Client: The site's most distinctive residue looks to be a target phenylalanine, ringed by greasy side chains from my 80-residue minibinder. The target is the flagellar biosynthesis protein FlgN from Rhodobacterales, possibly just one domain of it.

The target sequence is: MTSEQSACVTAIKALNGVLRQEIKALQAGDFVAVQELQAEKERLGAELKAAASLLDDSARLELRREFAALAGLIEQDRVLLERVASAAGDVGRELRRIRDRHSLGGLYGKSGQTQERPQAGSARIDASL

The starting binder is: NLIKKIIKINFPIKIEVFFNLKIILILLELMVDEDDEDSEESKKKIKKQKKFVEKLEEIMEDNDDPEEIVEKFEDVIKKL

In silico complex, binder last:
């Protein structure tokens, strides 16, 4: 095994570990832990890129199982990341939609009246700032 | 306050998506067989992926505000 191939395997194994920690953190809703993993994940990605760029065709074939395993963990992570982003995005879009409705269509509504009082809608939306 | 809390969740999530896309691009390039007839389709996918990664890298370089980064990432990803 060349030094480049050894560095590549080391980076892949470390990335697998980081991705498993990220998956666990996402499942627990621990976004601080997710953020704390970012620097290590970025560093390992750069190390993988550097080592992989030096692999010959034989080394690439020898490591196909390692590449596939890493890709599988990334897919698991992607699904969780997408679920969290979709949930957070839905709430953010709904809050913006409520804010825009009050600013653009103060006369919108089936009753044809804005709800200037009580302050439940307008004041609470503005307090989100 | 609630919108700011949502951005604090969304920003690290978008960063992790960005890092995953970079790693997947590396893996795609390593697994492509240049002699295979399907390699032309794979090369087109890799070129498209490279353009997305480059666009996201520009957003990261040009912006310091997490809210702005999240919004620009969402715009790029929706064009996928």
């Amino acid at each position: 095994m060349t030094s480049e191939q050894s560095a590549c395997v080391t980076a892949i194994k470390a990335l697998n570990g980081v991705l498993r920690q990220e998956i666990k953190a996402l499942q627990a809703g621990d976004f601080v832990a997710v953020q704390e993993l970012q620097a290590e994940k970025e560093r390992l990605g750069a190390e993988l890129k550097a080592a992989a760029s030096l692999l010959d065709d034989s080394a690439r074939l020898e490591l196909r199982r390692e590449f596939a395993a890493l890709a599988g963990l990334i897919e698991q992570d992607r699904v969780l990341l997408e679920r969290v982003a979709s949930a957070a995005g839905d709430v953010g879009r709904e809050l913006r939609r409520i804010r825009d409705r009050h600013s653009l269509g103060g006369l919108y509504g089936k009753s044809g009246q804005t709800q200037e009082r009580p302050q439940a809608g307008s004041a609470r939306i503005d307090a989100s700032l | 306050n609630l919108i700011k809390k949502i951005i604090k969740i969304n920003f690290p999530i978008k960063i992790e998506v960005f890092f995953n896309l970079k790693i997947i691009l590396i893996l795609l390039e390593l697994m492509v067989d240049e002699d295979d007839e399907d390699s032309e389709e794979s090369k087109k996918k890799i070129k498209k992926q490279k353009k997305f990664v480059e666009k996201l890298e520009e957003i990261m370089e040009d912006n310091d505000d997490p809210e702005e980064i999240v919004e620009k990432f969402e715009d790029v990803i929706k064009k996928l």

Consultant: That is the target's F67, which meets binder L27, L30 and M31 at one end of the binder's first helix. This long helix runs across the target's helices, past a polar patch around Q38 and K41, to A88 and L95. All structures and binding outcomes here are computed estimates, and none has been measured.

Client: Taking the starting binder as the current lead, is the mutant with K14->F, E16->R and L27->A favourable for binding?

Consultant: No, it is predicted to be very unfavourable, with no reliable placement on the target. All three mutations lie in the first helix. Originally K14 grazes target A85, E16 forms a salt bridge with target K41, and L27 rests against target F67, L70 and A71. Reversing the charge or shrinking the leucine could each hurt, but their effects cannot be separated.

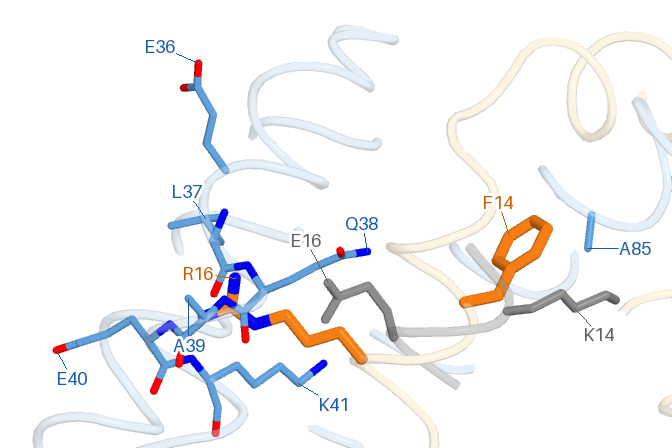
E16->R and K14->F overlaid on the earlier pose near target Q38, K41 and A85, with old side chains gray, new ones orange and target residues blue. These views use one predicted model apiece and draw its polar contacts as dashes; the description keeps to bonds found in a majority of the models.

Client: Sort F19->Q into a bin: stronger binder, weaker binder or no change.

Consultant: Stronger binder, by prediction, so it becomes the current lead. Midway along the first helix, F19 lies against target Q38, K41 and E42. Glutamine keeps K41 and E42, although binder P12 and E16 lose their hydrogen bonds to Q38. An amide probably suits these polar neighbours better than a greasy ring.

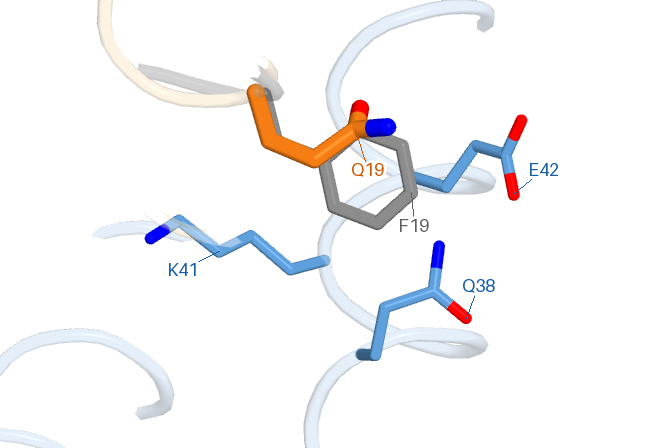
F19->Q beside target Q38, K41 and E42.

Client: Is V32->Y an upgrade?

Consultant: Yes, a predicted upgrade, and it is carried forward. The position is in the loop after the first helix. In this comparison neither valine nor tyrosine holds a lasting contact with the target, so the contacts leave the gain unexplained.

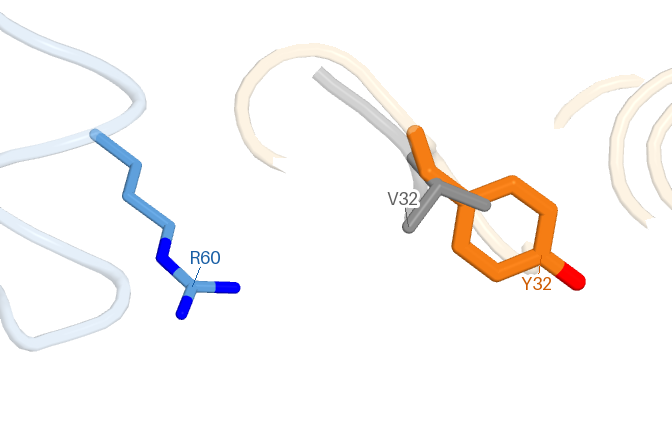
V32->Y with target R60.

Client: Are I9->M, N10->L and E74->G favourable together?

Consultant: They are predicted to be neutral, and are left behind. In the first helix, M9 keeps target F31 and adds A88, while L10 keeps target A88 and adds A85. In the third helix, glycine gives up E74's salt bridge to target R93. Gains and losses may cancel, or each may matter little.

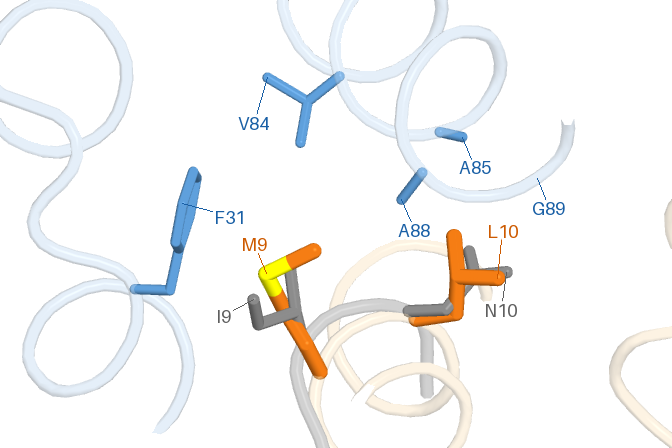
N10->L and I9->M near target F31, A85 and A88.

Client: Which bin does N20->D fall into?

Consultant: No predicted change, so the current lead stays. At the middle of the first helix, N20 hydrogen-bonds to target K41 and D77. Aspartate makes a salt bridge with K41 and a hydrogen bond to the target's R78 backbone, but sits near the acidic target residues E22 and D77. Attraction and repulsion plausibly offset each other.

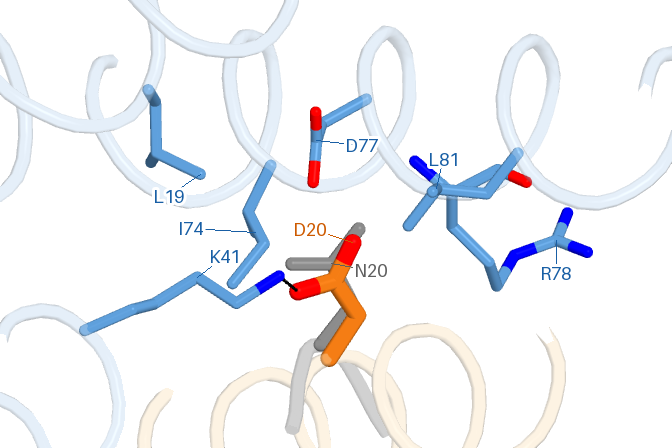
N20->D among target K41, I74, D77 and R78.

Client: Is combining I9->F, E16->K and N20->D an upgrade?

Consultant: Yes, an upgrade in the predictions, and all three enter the current lead. F9 extends isoleucine's contact with target F31 to V84 and A88, a hydrophobic patch suited to a ring. K16 gives up the salt bridge to target K41, but removes the like-charge pairing with E22 and hydrogen-bonds to Q35 and Q38. D20 now bridges to K41. Since N20->D alone is neutral, the gain probably involves one or both of the other mutations.

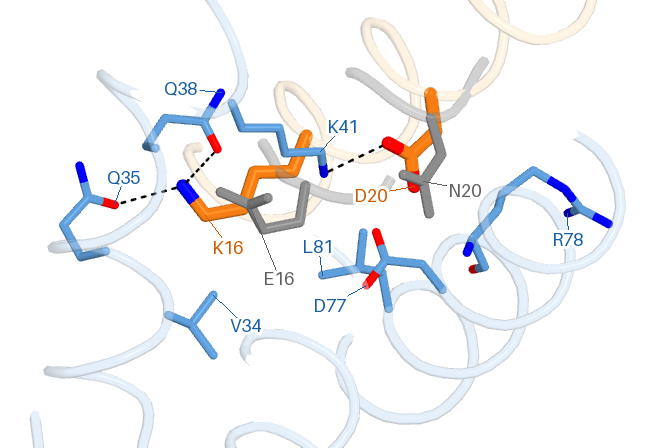
E16->K and N20->D with target Q35, Q38, K41, D77 and R78.

Client: Is K16->L favourable?

Consultant: It is computed to be neither helpful nor harmful, so lysine stays. Leucine loses the hydrogen bonds to target Q35 and Q38, still touches Q38 and L81, and bonds to K41 through its backbone. A positive charge seems dispensable here.

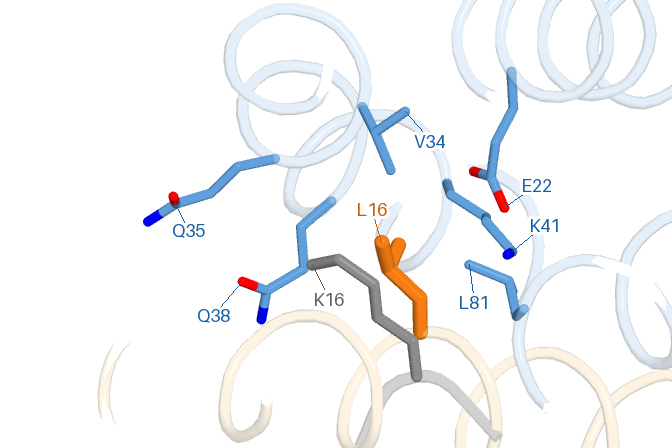
K16->L near target Q35, Q38, K41 and L81.

Client: Stronger, weaker or no change for K5->R?

Consultant: No change is expected, and it is not kept. Neither basic side chain, early in the first helix, engages the target consistently. Binder K16 loses its hydrogen bond to target Q38 at no evident cost.

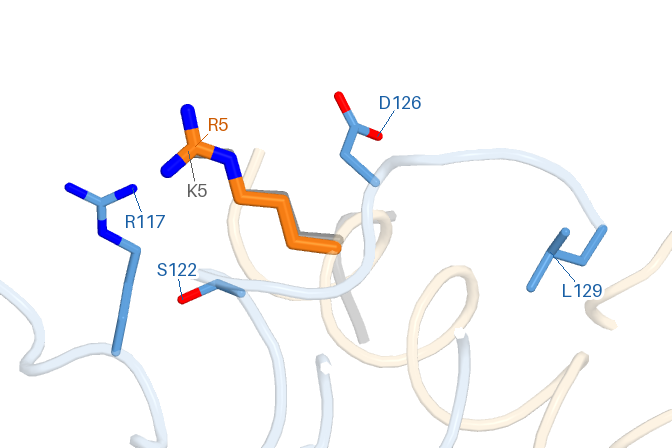
K5->R with target R117, S122, D126 and L129.

Client: Is I13->L an upgrade?

Consultant: No, a modelled sidegrade, so isoleucine remains. This first-helix position keeps target A85 and trades L81 for V84. The patch is hydrophobic and apparently accepts either branching pattern.

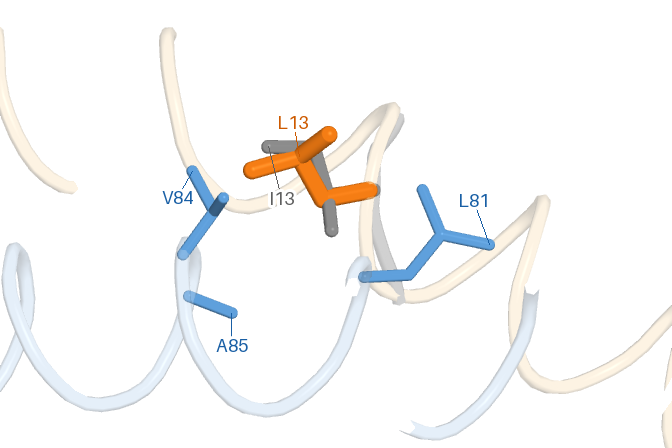
I13->L against target L81, V84 and A85.

Client: Would I3->V favour binding?

Consultant: The prediction is neutral, leaving the current lead unchanged. At the start of the first helix, both residues lean on target R96, so isoleucine's extra carbon seems to add little.

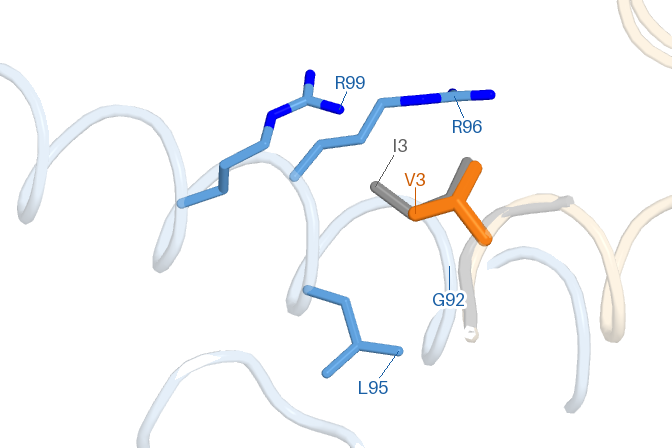
I3->V near target L95, R96 and R99.

Client: Where would you sort L30->Y?

Consultant: As a much weaker binder, by prediction, so leucine stays. Near the end of the first helix, L30 fits among target A52, R60 and F67. Tyrosine keeps those neighbours and adds a hydrogen bond to the target's S53 backbone, but the binder's backbone hydrogen bonds from positions 30 and 32 to R60 disappear. The larger ring probably nudges the helix end and loop out of position.

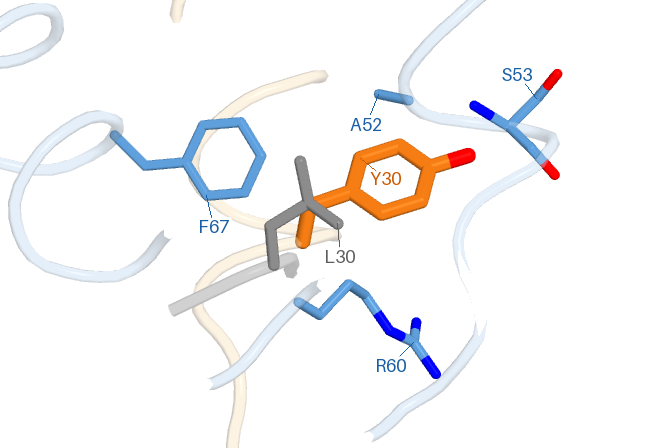
L30->Y among target A52, S53, R60 and F67.

Client: Does I6->V count as an upgrade?

Consultant: No, it is a predicted sidegrade and is not adopted. Early in the first helix, I6 covers target A88, V91 and G92, whereas valine reaches only A88. New contacts from binder I3 to target R99 and from binder N10 to A88 may compensate.

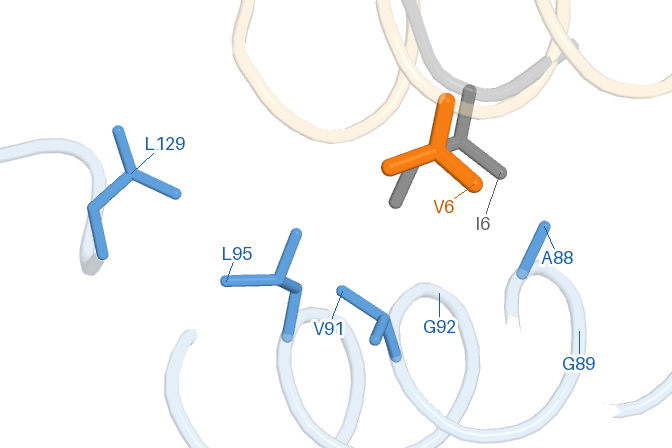
I6->V near target A88, V91 and G92.

Client: Is L27->F a favourable change?

Consultant: No, it is computed to be strongly unfavourable, and leucine is retained. The ring still meets target F67 and A71 but swaps L70 for A68. Binder M31 loses its contact with A68 and its backbone hydrogen bond to target R64, and binder D36 loses its salt bridge to R64. Phenylalanine seems too bulky for this hydrophobic spot, unsettling the neighbouring loop.

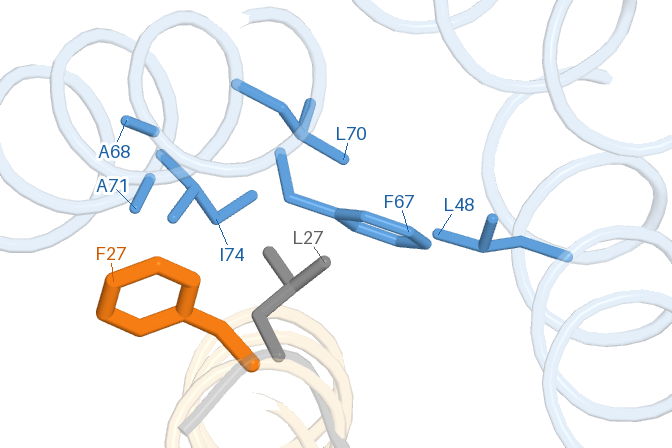
L27->F among target F67, A68, L70 and A71.

Client: Which bin suits the mutant with K16->R, D33->G and E34->D?

Consultant: Weaker binder is the prediction, so none is kept. R16 has much the same target neighbours as lysine, keeping the hydrogen bond to Q38 but losing the one to Q35. In the loop, G33 loses aspartate's faint contact with target L61 and R64, while position 34 stays unengaged. The binder's backbone bonds to target R60 and its D36 salt bridge to R64 also go. A more flexible loop could explain that, though no mutation is isolated.

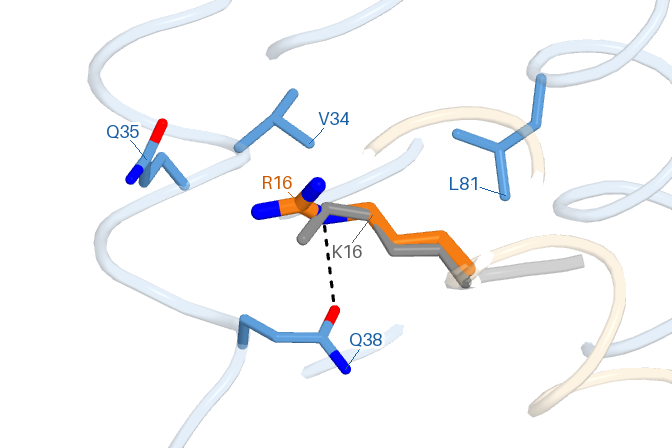
K16->R beside target V34, Q35, Q38 and L81.

Client: Do N10->R, I24->V and E29->Y make an upgrade?

Consultant: No, a predicted downgrade, and the current lead stands. All are in the first helix. R10 keeps asparagine's hydrogen bond to the target's A85 backbone and reaches A88 and G89, but brings positive charge near target R93. V24 still touches target I74, and Y29, like glutamate, only brushes target R60. Repulsion is a plausible cause, though the other mutations may contribute.

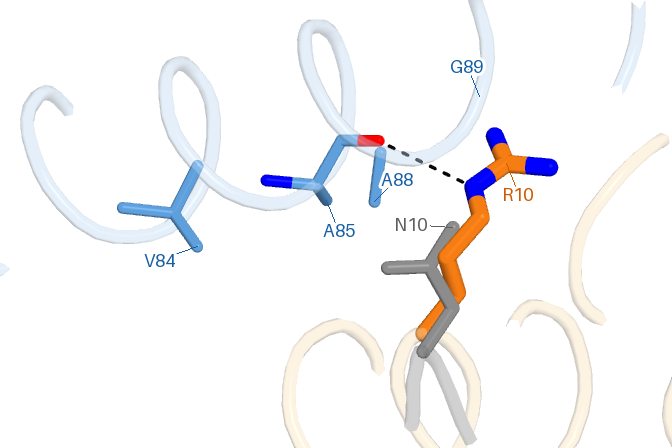
N10->R near target A85, A88 and G89.

Client: Are F11->Y, K14->Y and I23->M favourable as a set?

Consultant: Yes, they are predicted to be favourable, and this mutant becomes the current lead. Along the first helix, position 11 stays off the target, and Y14 touches target A85 as lysine does. M23 keeps target I74 and also reaches G45, where the absence of a side chain may leave room for methionine. Binder I24 gains target E75 and binder L80 gains target R78, while K16 loses its bond to target Q38. The credit belongs to the set.

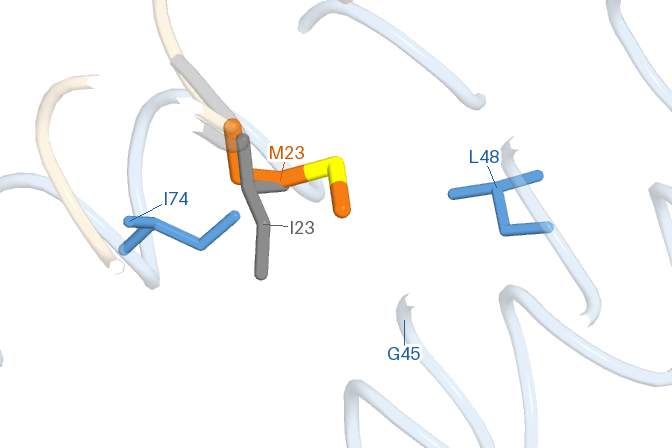
I23->M with target G45, L48 and I74.

Client: How would you bin I13->M?

Consultant: Under no change, as modelled, so it is not kept. Methionine retains target L81 and adds V84. As with leucine, this patch seems content with any of the similarly sized hydrophobic side chains tried.

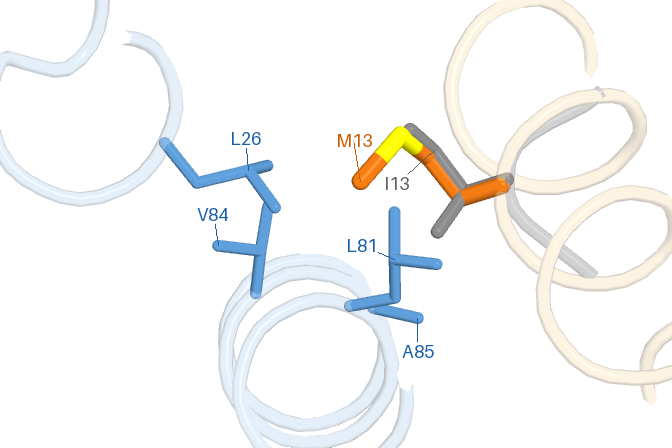
I13->M near target L81, V84 and A85.

Client: Is the mutant with I6->M, L27->E and Y32->F an upgrade?

Consultant: No, it is a large predicted downgrade, with no dependable bound arrangement, and is set aside. In the current lead, I6 covers target A88, V91 and G92, Y32 bonds through its backbone to target R60, and L27 sits against target F67, L70 and A71. Burying glutamate among those nonpolar residues is my main suspect, but the other mutations are not cleared.

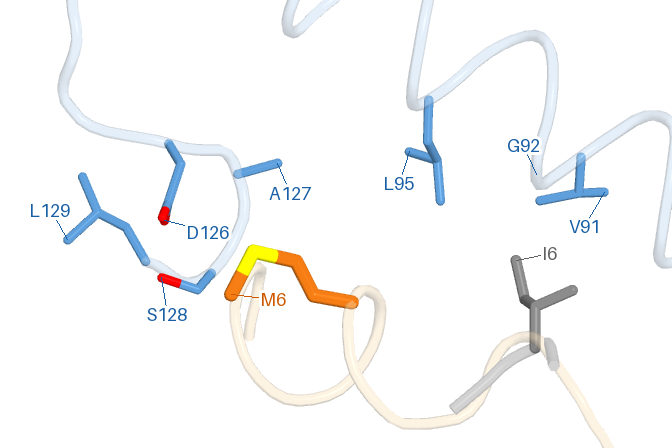
I6->M overlaid on the earlier pose near target V91, G92 and L95.

Client: Is N1->D favourable?

Consultant: It is expected to be neutral, so asparagine stays. Neither residue at the binder's N-terminus settles against the target, leaving the added charge without an evident partner.

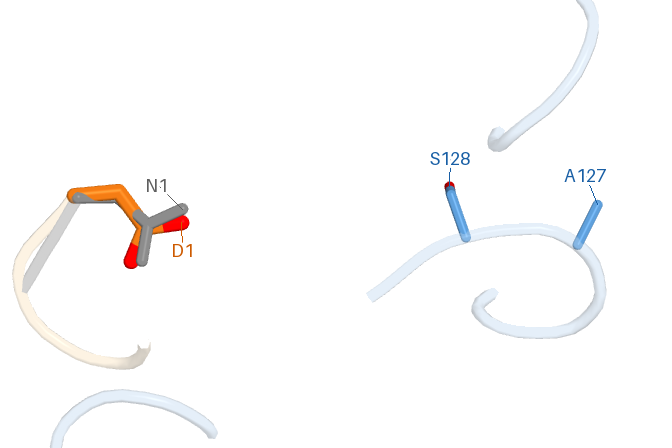
N1->D with target A127 and S128.

Client: Which design is best overall, and what does this target want?

Consultant: The current lead, carrying I9->F, F11->Y, K14->Y, E16->K, F19->Q, N20->D, I23->M and V32->Y. It is predicted to bind far better than the starting design, with a confidently modelled interface.

Its sequence is: NLIKKIIKFNYPIYIKVFQDLKMILILLELMYDEDDEDSEESKKKIKKQKKFVEKLEEIMEDNDDPEEIVEKFEDVIKKL

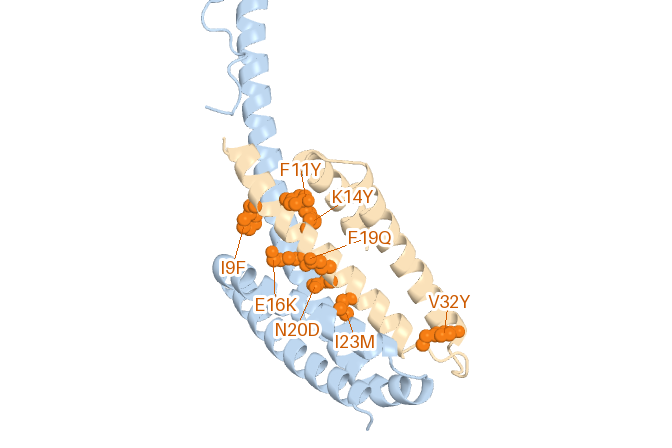
The final complex, with the target pale blue, the binder pale orange and the side chains that differ from the start shown as orange spheres.

Consultant: The predictions favour one long helix with hydrophobic contacts at both ends and polar ones between. Around target F67, they favour leucine at binder positions 27 and 30, with an undisturbed loop bonding to target R60 and R64. Tyrosine at 32 helps for unclear reasons.

In the middle, they favour glutamine over phenylalanine at binder 19, facing target Q38 and E42. Position 20 takes asparagine or aspartate against target K41, position 16 takes lysine or leucine, and methionine at 23 fits beside target G45 and I74.

Toward the binder's N-terminus, phenylalanine at 9 covers target F31, V84 and A88, though like M23 it is supported only in combination. Positions 3, 6 and 13 tolerate modest hydrophobic swaps. Acidic residues on the third helix pair with target R93 and R96, without being shown to be essential.

Above all, the predictions argue against aromatic bulk at binder 27 or 30. With less certainty, because these changes come in groups, they disfavour a small or charged residue at 27, arginine at 10 or 16, and glycine at 33.